User: The target is a RelE/ParE family toxin from a type II toxin-antitoxin system of a Chloroflexia bacterium.

Target sequence: MMSNIEFRVSPRAEQDLAAIRNYTRKTWGTGQEDAYALVIRNAFGRIQAFPEIGRRVSEQRPTVHELVLEYPTIVYQYAANTVTILRIVNPRRRRKH

Starting nanobody, numbered sequentially: QVQLQESGGGLVQAGGSLRLSCTTSGLRLIRYTLSWFRQAPGEEREFVGAINWLLGTTDYADSVKGRFTISRDNAKNTFYLQMNSLKTEDTAVYYCAALGFLGGYRVEDVKYWGQGTQVTVSS

In silico complex, binder last:
């Protein structure tokens, strides 16, 4: 059984992704939008293959993890053989260098 | 209720092109990977290609890479299979299908099937 984990994307994460895709397309064009989508797809695949790959957010929410990449951070829940993507957030940009 | 309906099949000469359409209803498409499978006489259904609706990313079987392209029209809840440089071995019934968001591409992973459309490639 290679994978039997149910994989879902929350309405808020859908909104997060739509906003990032729209900004990326308008700023850098469809080529960069497509490249970003592949980064996300790869990250989702890593989570599906190893659902505890992300660090736990807190002891109070033990099923919630985050996978921190350069662009983005993916917040997800893993419980009952189900991964739910909760948020897709870009790291805050510092105005230095 | 979920419905997937293919159209655009037909007879075409080898080297030719054909575009299939799959119109969907009853699905929140951004929660699925939409796909094409095909079945030649006497064979099992085989994966042809897929598009993750939310991400827009595509994947293709090796036998069709570079010849077939999947695209979509969000406004019409429709996705397409553009088949170029067709070969006689592409002759099959083509099915659109809905897979889980990041499900595998095996027949047993399919959640919903279309009815199928015949593509015949003559030499």
């Amino acid at each position: 059984m290679m994978s039997n984990i149910e994989f879902r994307v929350s309405p808020r994460a859908e909104q997060d992704l739509a906003a990032i895709r729209n900004y990326t397309r308008k700023t850098w064009g469809t080529g960069q939008e497509d490249a970003y989508a592949l980064v996300i797809r790869n990250a989702f695949g890593r989570i599906q293959a190893f659902p505890e790959i992300g660090r736990r957010v807190s002891e109070q929410r033990p099923t919630v993890h985050e996978l921190v990449l350069e662009y983005p951070t993916i917040v997800y829940q893993y419980a009952a053989n189900t991964v739910t993507i909760l948020r897709i957030v870009n790291p805050r940009r510092r105005r230095k260098h | 209720q979920v419905q997937l309906q293919e159209s655009g099949g037909g007879l075409v000469q080898a080297g030719g092109s054909l575009r299939l359409s799959c119109t969907t209803s009853g699905l929140r498409l951004i929660r699925y990977t939409l796909s094409w499978f095909r079945q030649a006489p006497g064979e099992e259904r085989e994966f042809v290609g897929a598009i993750n609706w939310l991400l827009g990313t595509t994947d293709y079987a090796d036998s069709v890479k570079g010849r077939f392209t999947i695209s979509r029209d969000n406004a019409k809840n429709t996705f397409y299979l553009q088949m170029n440089s067709l070969k006689t071995e592409d002759t099959a019934v083509y099915y659109c299908a809905a897979l889980g968001f990041l499900g595998g591409y095996r027949v047993e992973d399919v959640k919903y099937w279309g009815q199928g459309t015949q593509v015949t490639v003559s030499s």

Model: All structures and effects of edits here are inferred from computational predictions, not measured.

User: Is Gly56Leu+Thr57Trp, in the nanobody's CDR2, likely to harm binding?

Model: No, it is predicted to help, and this design becomes the parent sequence. Gly56 has no steady contact, whereas Leu56 rests against the target's helical residues Arg21, Glu33 and Ala37. Position 57 trades target Ala37 for Arg41. Elsewhere, binder Arg31, Trp53 and Lys111 pick up target Pro11, Arg21 and Glu6, respectively, while binder Leu54 leaves Val9. Added packing probably helps, though neither edit can be credited alone.

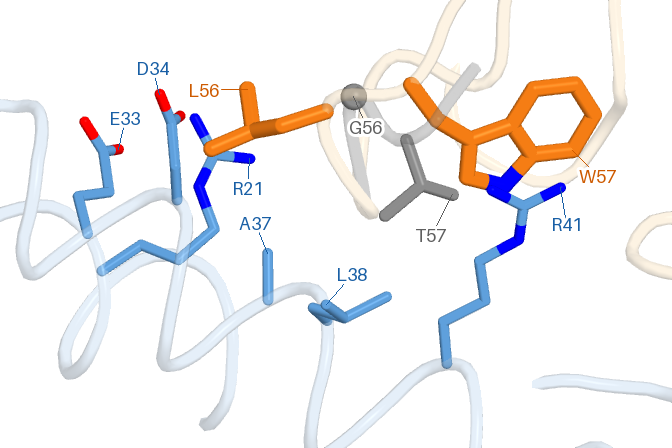
Gly56Leu+Thr57Trp near target Arg21, Glu33, Ala37 and Arg41, with old side chains gray, new ones orange and target residues blue. Here and below, any dashes link polar atoms that lie close in one sampled model; the description keeps to bonds found in a majority of the models.

User: If Leu102Val in CDR3 were the only difference from the parent sequence, would binding stay the same?

Model: No, predicted binding falls sharply. Leu102 lies against target Phe7, Phe44 and Gln48, but with valine no reliable complex emerges. The shorter, beta-branched side chain may fit that aromatic patch poorly.

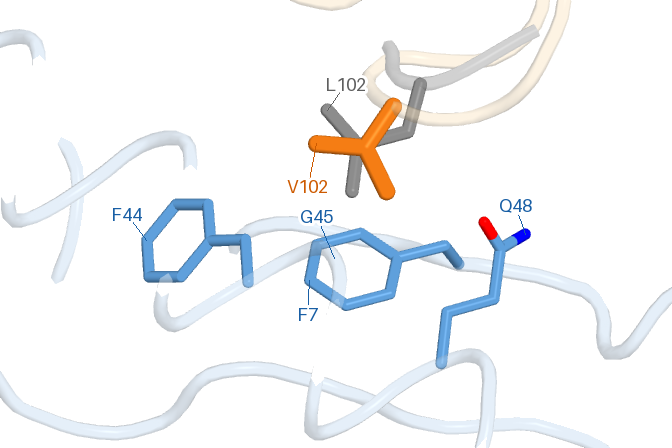
Leu102Val beside target Phe7, Phe44 and Gln48.

User: Leu55Tyr+Leu102Ile: keep or toss, binding-wise?

Model: Toss; modelled binding is far worse. In the parent sequence, CDR2's Leu55 nestles against target Ile40, Arg41 and Phe44, the last shared with Leu102. This design cannot be placed with confidence. Tyrosine's bulk or isoleucine's branching could be responsible.

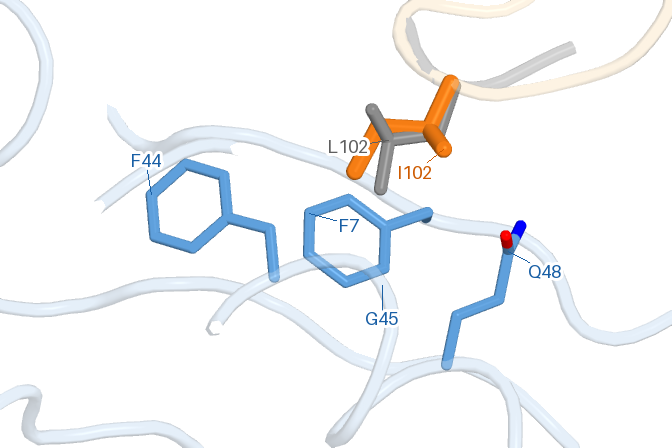
Leu102Ile laid onto the parent sequence's pose, near target Phe7, Phe44 and Gln48.

User: Does Leu56Arg compromise recognition of the target?

Model: Yes, predicted recognition suffers. Arginine keeps leucine's contacts and adds salt bridges to target Glu33 and Asp34, but brings its positive charge close to target Arg21. That repulsion, and the cost of partly burying a charge, may outweigh the gains.

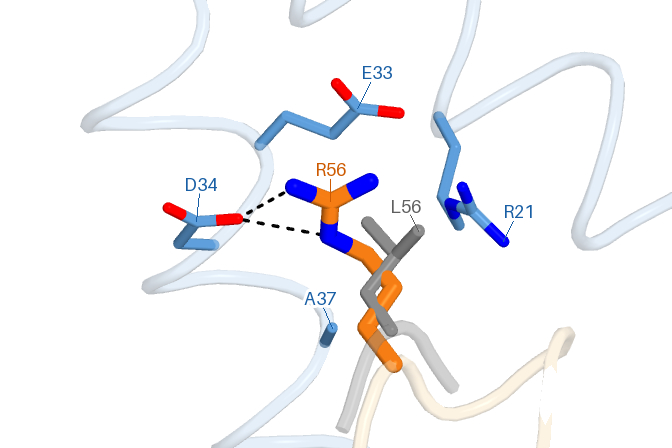
Leu56Arg among target Arg21, Glu33, Asp34 and Ala37.

User: Does Leu102Asp make this a better binder?

Model: No, it is predicted to be a far worse one, with no dependable binding position. Leucine's neighbors on the target, Phe7 and Phe44, presumably offer a carboxylate little in return for shedding water.

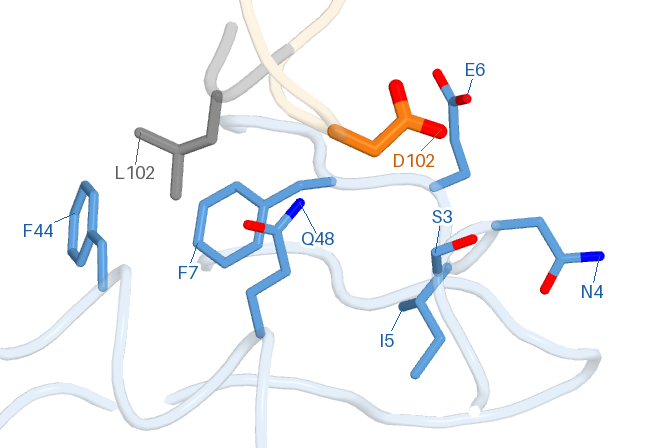
Leu102Asp laid onto the parent sequence's pose, near target Phe7, Phe44 and Gln48.

User: Indicate whether Leu102Met raises, lowers or preserves binding.

Model: It raises predicted binding and joins the parent sequence. Methionine still touches target Phe7 and Phe44, while packing against Gln48 gives way to a backbone hydrogen bond, which Leu102 also makes in the starting design. A flexible, unbranched, nonpolar chain may settle more easily against the rings.

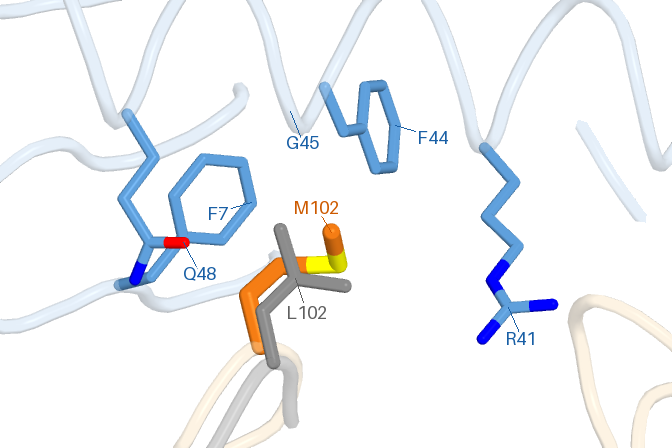
Leu102Met beside target Phe7, Phe44 and Gln48.

User: Is Leu54Pro+Leu56Phe likely to be harmful to binding?

Model: Yes, it is expected to be very harmful. CDR2's Leu54 contacts target Glu14 and Leu17, and its backbone hydrogen-bonds to Arg21, which Leu56 also touches. The new design has no trustworthy pose. Proline may distort the loop, or phenylalanine may crowd the site.

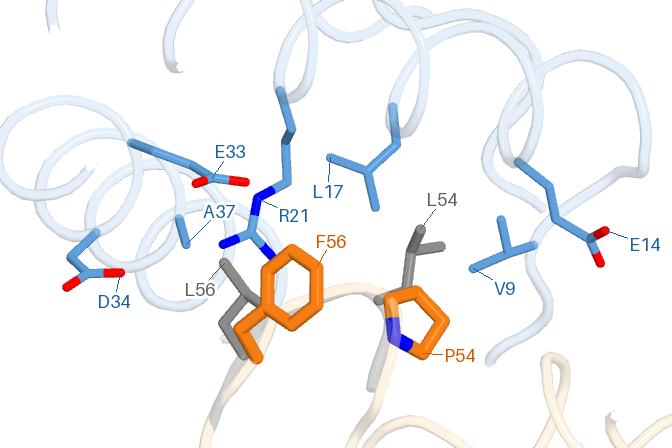
Leu54Pro+Leu56Phe near target Glu14, Leu17, Arg21, Glu33 and Ala37.

User: With Leu54Arg as the only edit, would binding remain the same?

Model: No, computed binding drops steeply, and the nanobody's placement becomes uncertain. Although target Glu14 offers an opposite charge, arginine probably suits nonpolar Leu17 and positive Arg21 less well than leucine does.

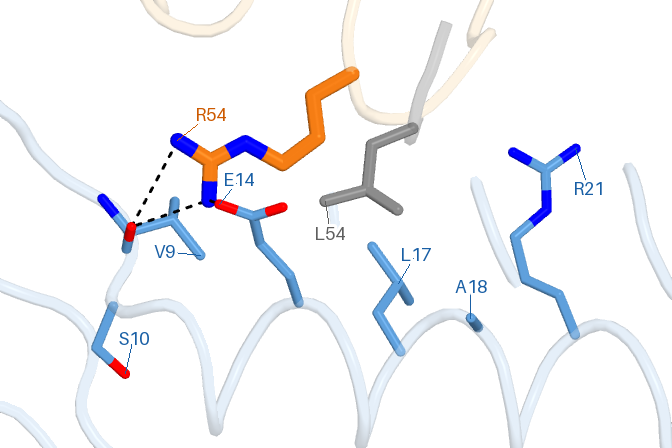
Leu54Arg beside target Glu14, Leu17 and Arg21.

User: Keep or toss Leu56Ala+Trp57Tyr?

Model: Toss; predicted binding worsens greatly. Where leucine spans target Arg21, Glu33 and Ala37, alanine only grazes Arg21. Tyr57 retains the contact with target Arg41, and binder Asp59 gains a salt bridge to it. Lost packing at 56 is a plausible cause, but the edits are not separated.

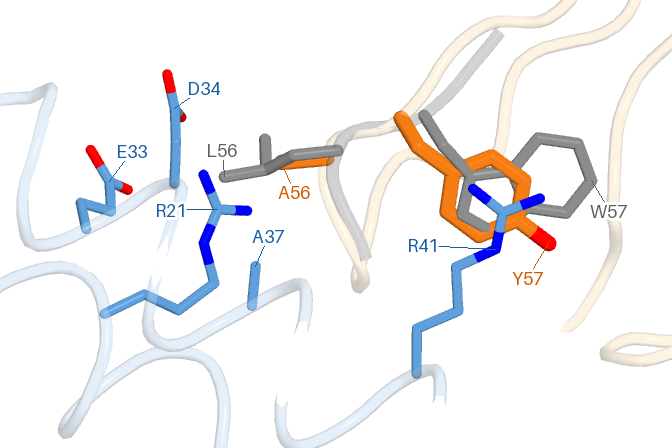
Leu56Ala+Trp57Tyr near target Arg21, Glu33, Ala37 and Arg41.

User: Does Ile30Asn, in CDR1, compromise recognition?

Model: No, modelled recognition improves, and the parent sequence takes on this edit. Isoleucine simply leans on target Glu14; asparagine keeps that contact and adds a hydrogen bond. An amide seems a better partner for this acidic helix residue.

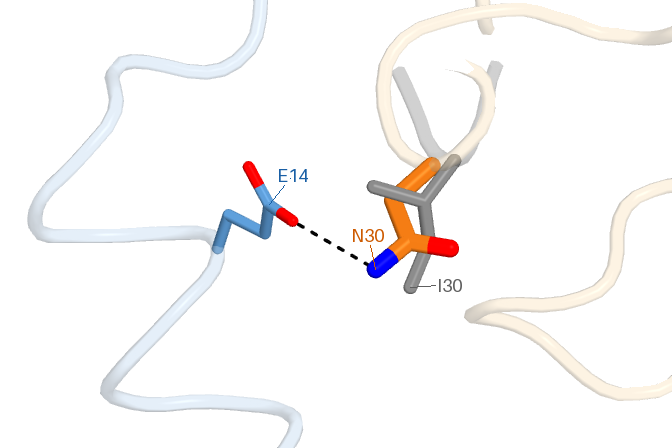
Ile30Asn beside target Glu14.

User: Does Leu56Trp make the nanobody a better binder?

Model: No, a much worse one, by prediction. Tryptophan still meets target Arg21, Glu33 and Ala37, and hydrogen-bonds to Glu33's backbone, but binder Leu54 loses its backbone bond to Arg21. The large ring may push the loop out of position.

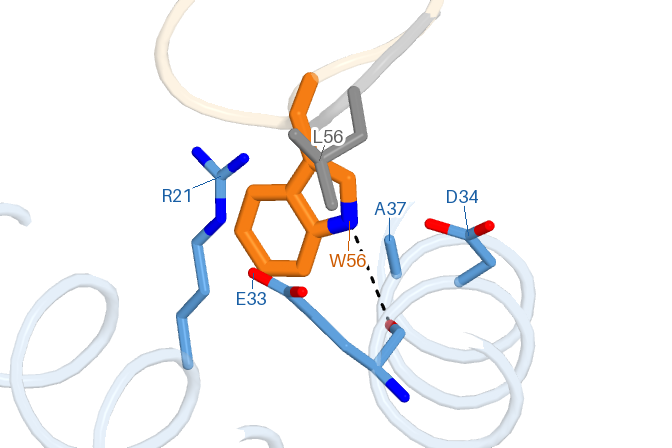
Leu56Trp among target Arg21, Glu33, Asp34 and Ala37.

User: Does Arg31Thr+Phe101Leu raise, lower or preserve binding?

Model: It lowers computed binding. In CDR1, Arg31 touches target Pro11 and forms a salt bridge with Glu14, while threonine merely rests on Glu14. In CDR3, Phe101 covers target Phe7, Val9 and Phe44, while leucine reaches only Phe44. Binder Arg28 gains contacts with Pro11 and Val9's backbone, and binder Leu54 leaves Glu14. Either the lost charge pair or the reduced packing could explain the decline.

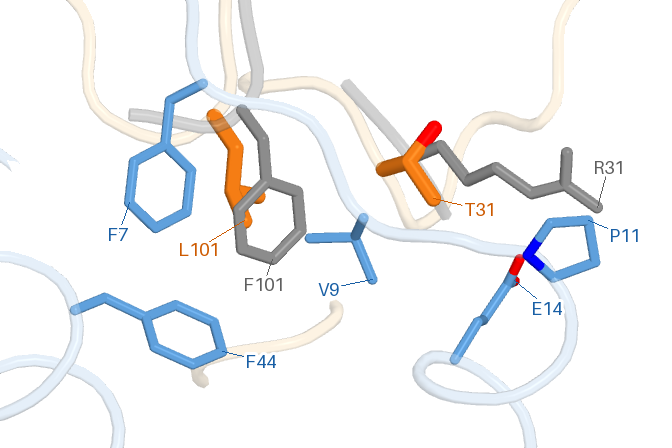
Arg31Thr+Phe101Leu near target Phe7, Val9, Pro11, Glu14 and Phe44.

User: Is Leu54Ser+Lys111Val likely to hurt binding?

Model: Yes, the predicted harm is large, and no convincing complex forms. Serine offers little to replace leucine's packing against target Glu14 and Leu17, and valine cannot make the salt bridge from CDR3's Lys111 to target Glu6. Either loss may matter.

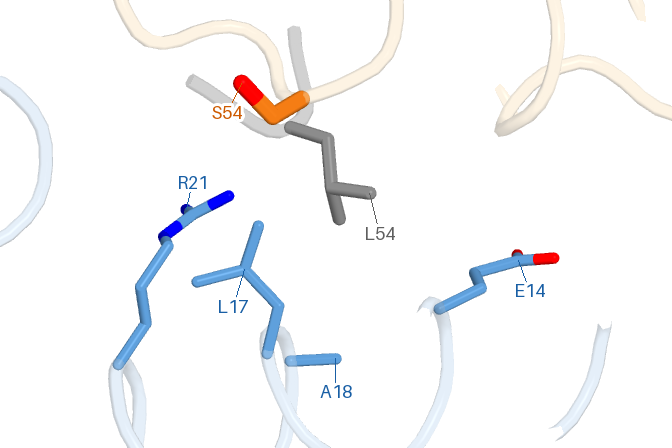
Leu54Ser laid onto the parent sequence's pose, near target Glu14, Leu17 and Arg21.

User: If only Arg28Leu+Asn30His distinguished a design from the parent sequence, would binding hold steady?

Model: No, it is expected to decrease greatly. CDR1's Arg28 forms a salt bridge with target Glu14, whereas leucine finds no lasting partner. His30 keeps asparagine's hydrogen bond and packing with Glu14, but binder Arg31 slips off Pro11. The missing salt bridge is a suspect, though histidine may contribute.

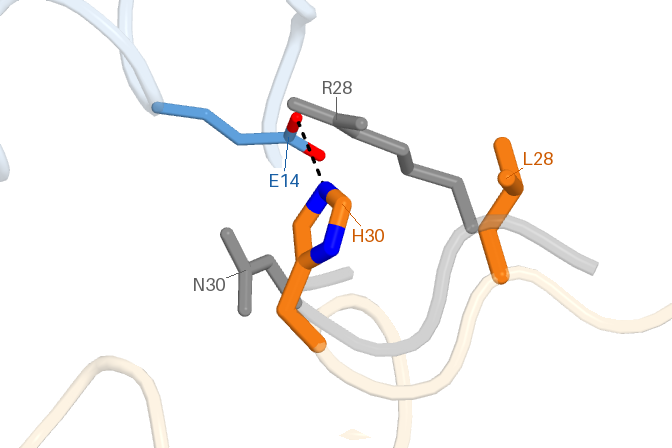
Arg28Leu+Asn30His beside target Glu14.

User: Lys111Arg: keep or toss?

Model: Either; predicted binding is about the same, so the parent sequence retains lysine. Both side chains form a salt bridge with Glu6 on a target strand, suggesting that either positive group serves.

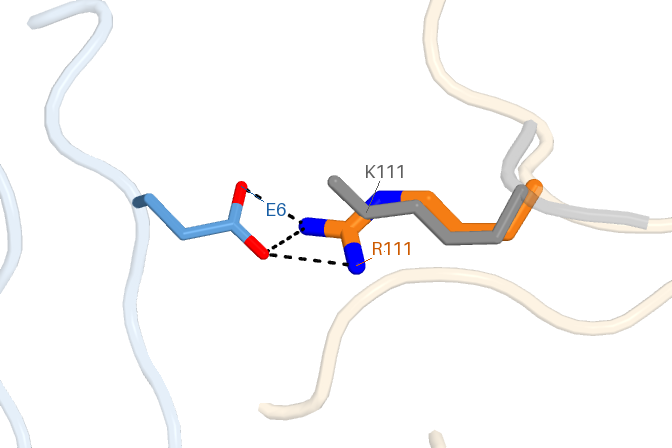
Lys111Arg beside target Glu6.

User: Does Leu56Gln compromise recognition of the target?

Model: Yes, severely, according to the prediction. Glutamine keeps leucine's contacts and adds hydrogen bonds to target Arg21 and Asp34, yet binder Leu54's backbone bond to Arg21 disappears. The amide may compete for Arg21 while providing less nonpolar surface.

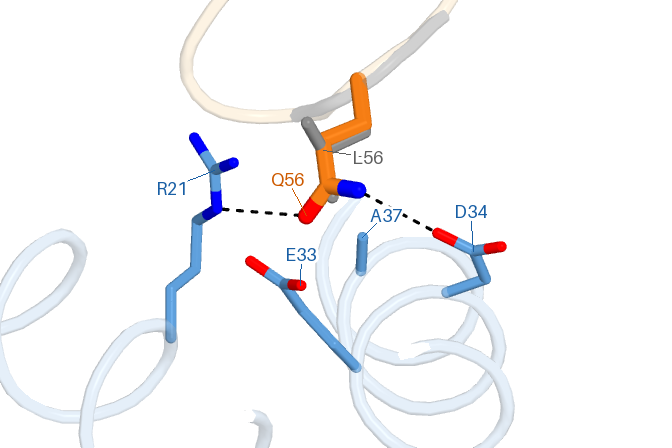
Leu56Gln among target Arg21, Glu33, Asp34 and Ala37.

User: Which design is best overall?

Model: The one carrying Ile30Asn+Gly56Leu+Thr57Trp+Leu102Met. It is predicted to bind far better than the starting nanobody, with a confidently modelled interface.

Its sequence: QVQLQESGGGLVQAGGSLRLSCTTSGLRLNRYTLSWFRQAPGEEREFVGAINWLLLWTDYADSVKGRFTISRDNAKNTFYLQMNSLKTEDTAVYYCAALGFMGGYRVEDVKYWGQGTQVTVSS

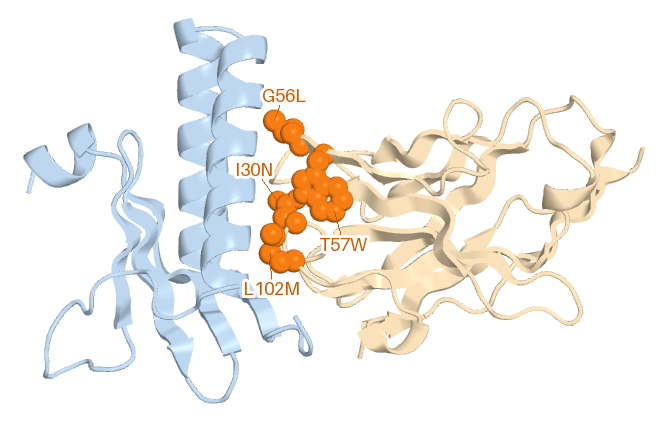
The whole final complex, with the target pale blue, the binder pale orange and side chains that differ from the start as orange spheres.

User: What does this target want from a binder?

Model: The predictions favor a closely fitted nonpolar core. In CDR2, Leu54, Leu55, Leu56 and Trp57 cover the target's helices, while the backbones of binder Trp53 and Leu54 hydrogen-bond to target Arg21. In CDR3, aromatic Phe101 and flexible Met102 cover target Phe7 and Phe44. The preferences at 55, 57 and 101 are less certain, since those positions change only in paired edits.

Around that core, they favor polar partners for the target's acidic residues: binder Arg28, Asn30 and Arg31 for Glu14, and lysine or arginine at 111 for Glu6.

They disfavor arginine at 54, valine or aspartate at 102, and charged, polar or very bulky side chains at 56. At that position, designs with extra hydrogen bonds or salt bridges all fall short of leucine in predicted binding.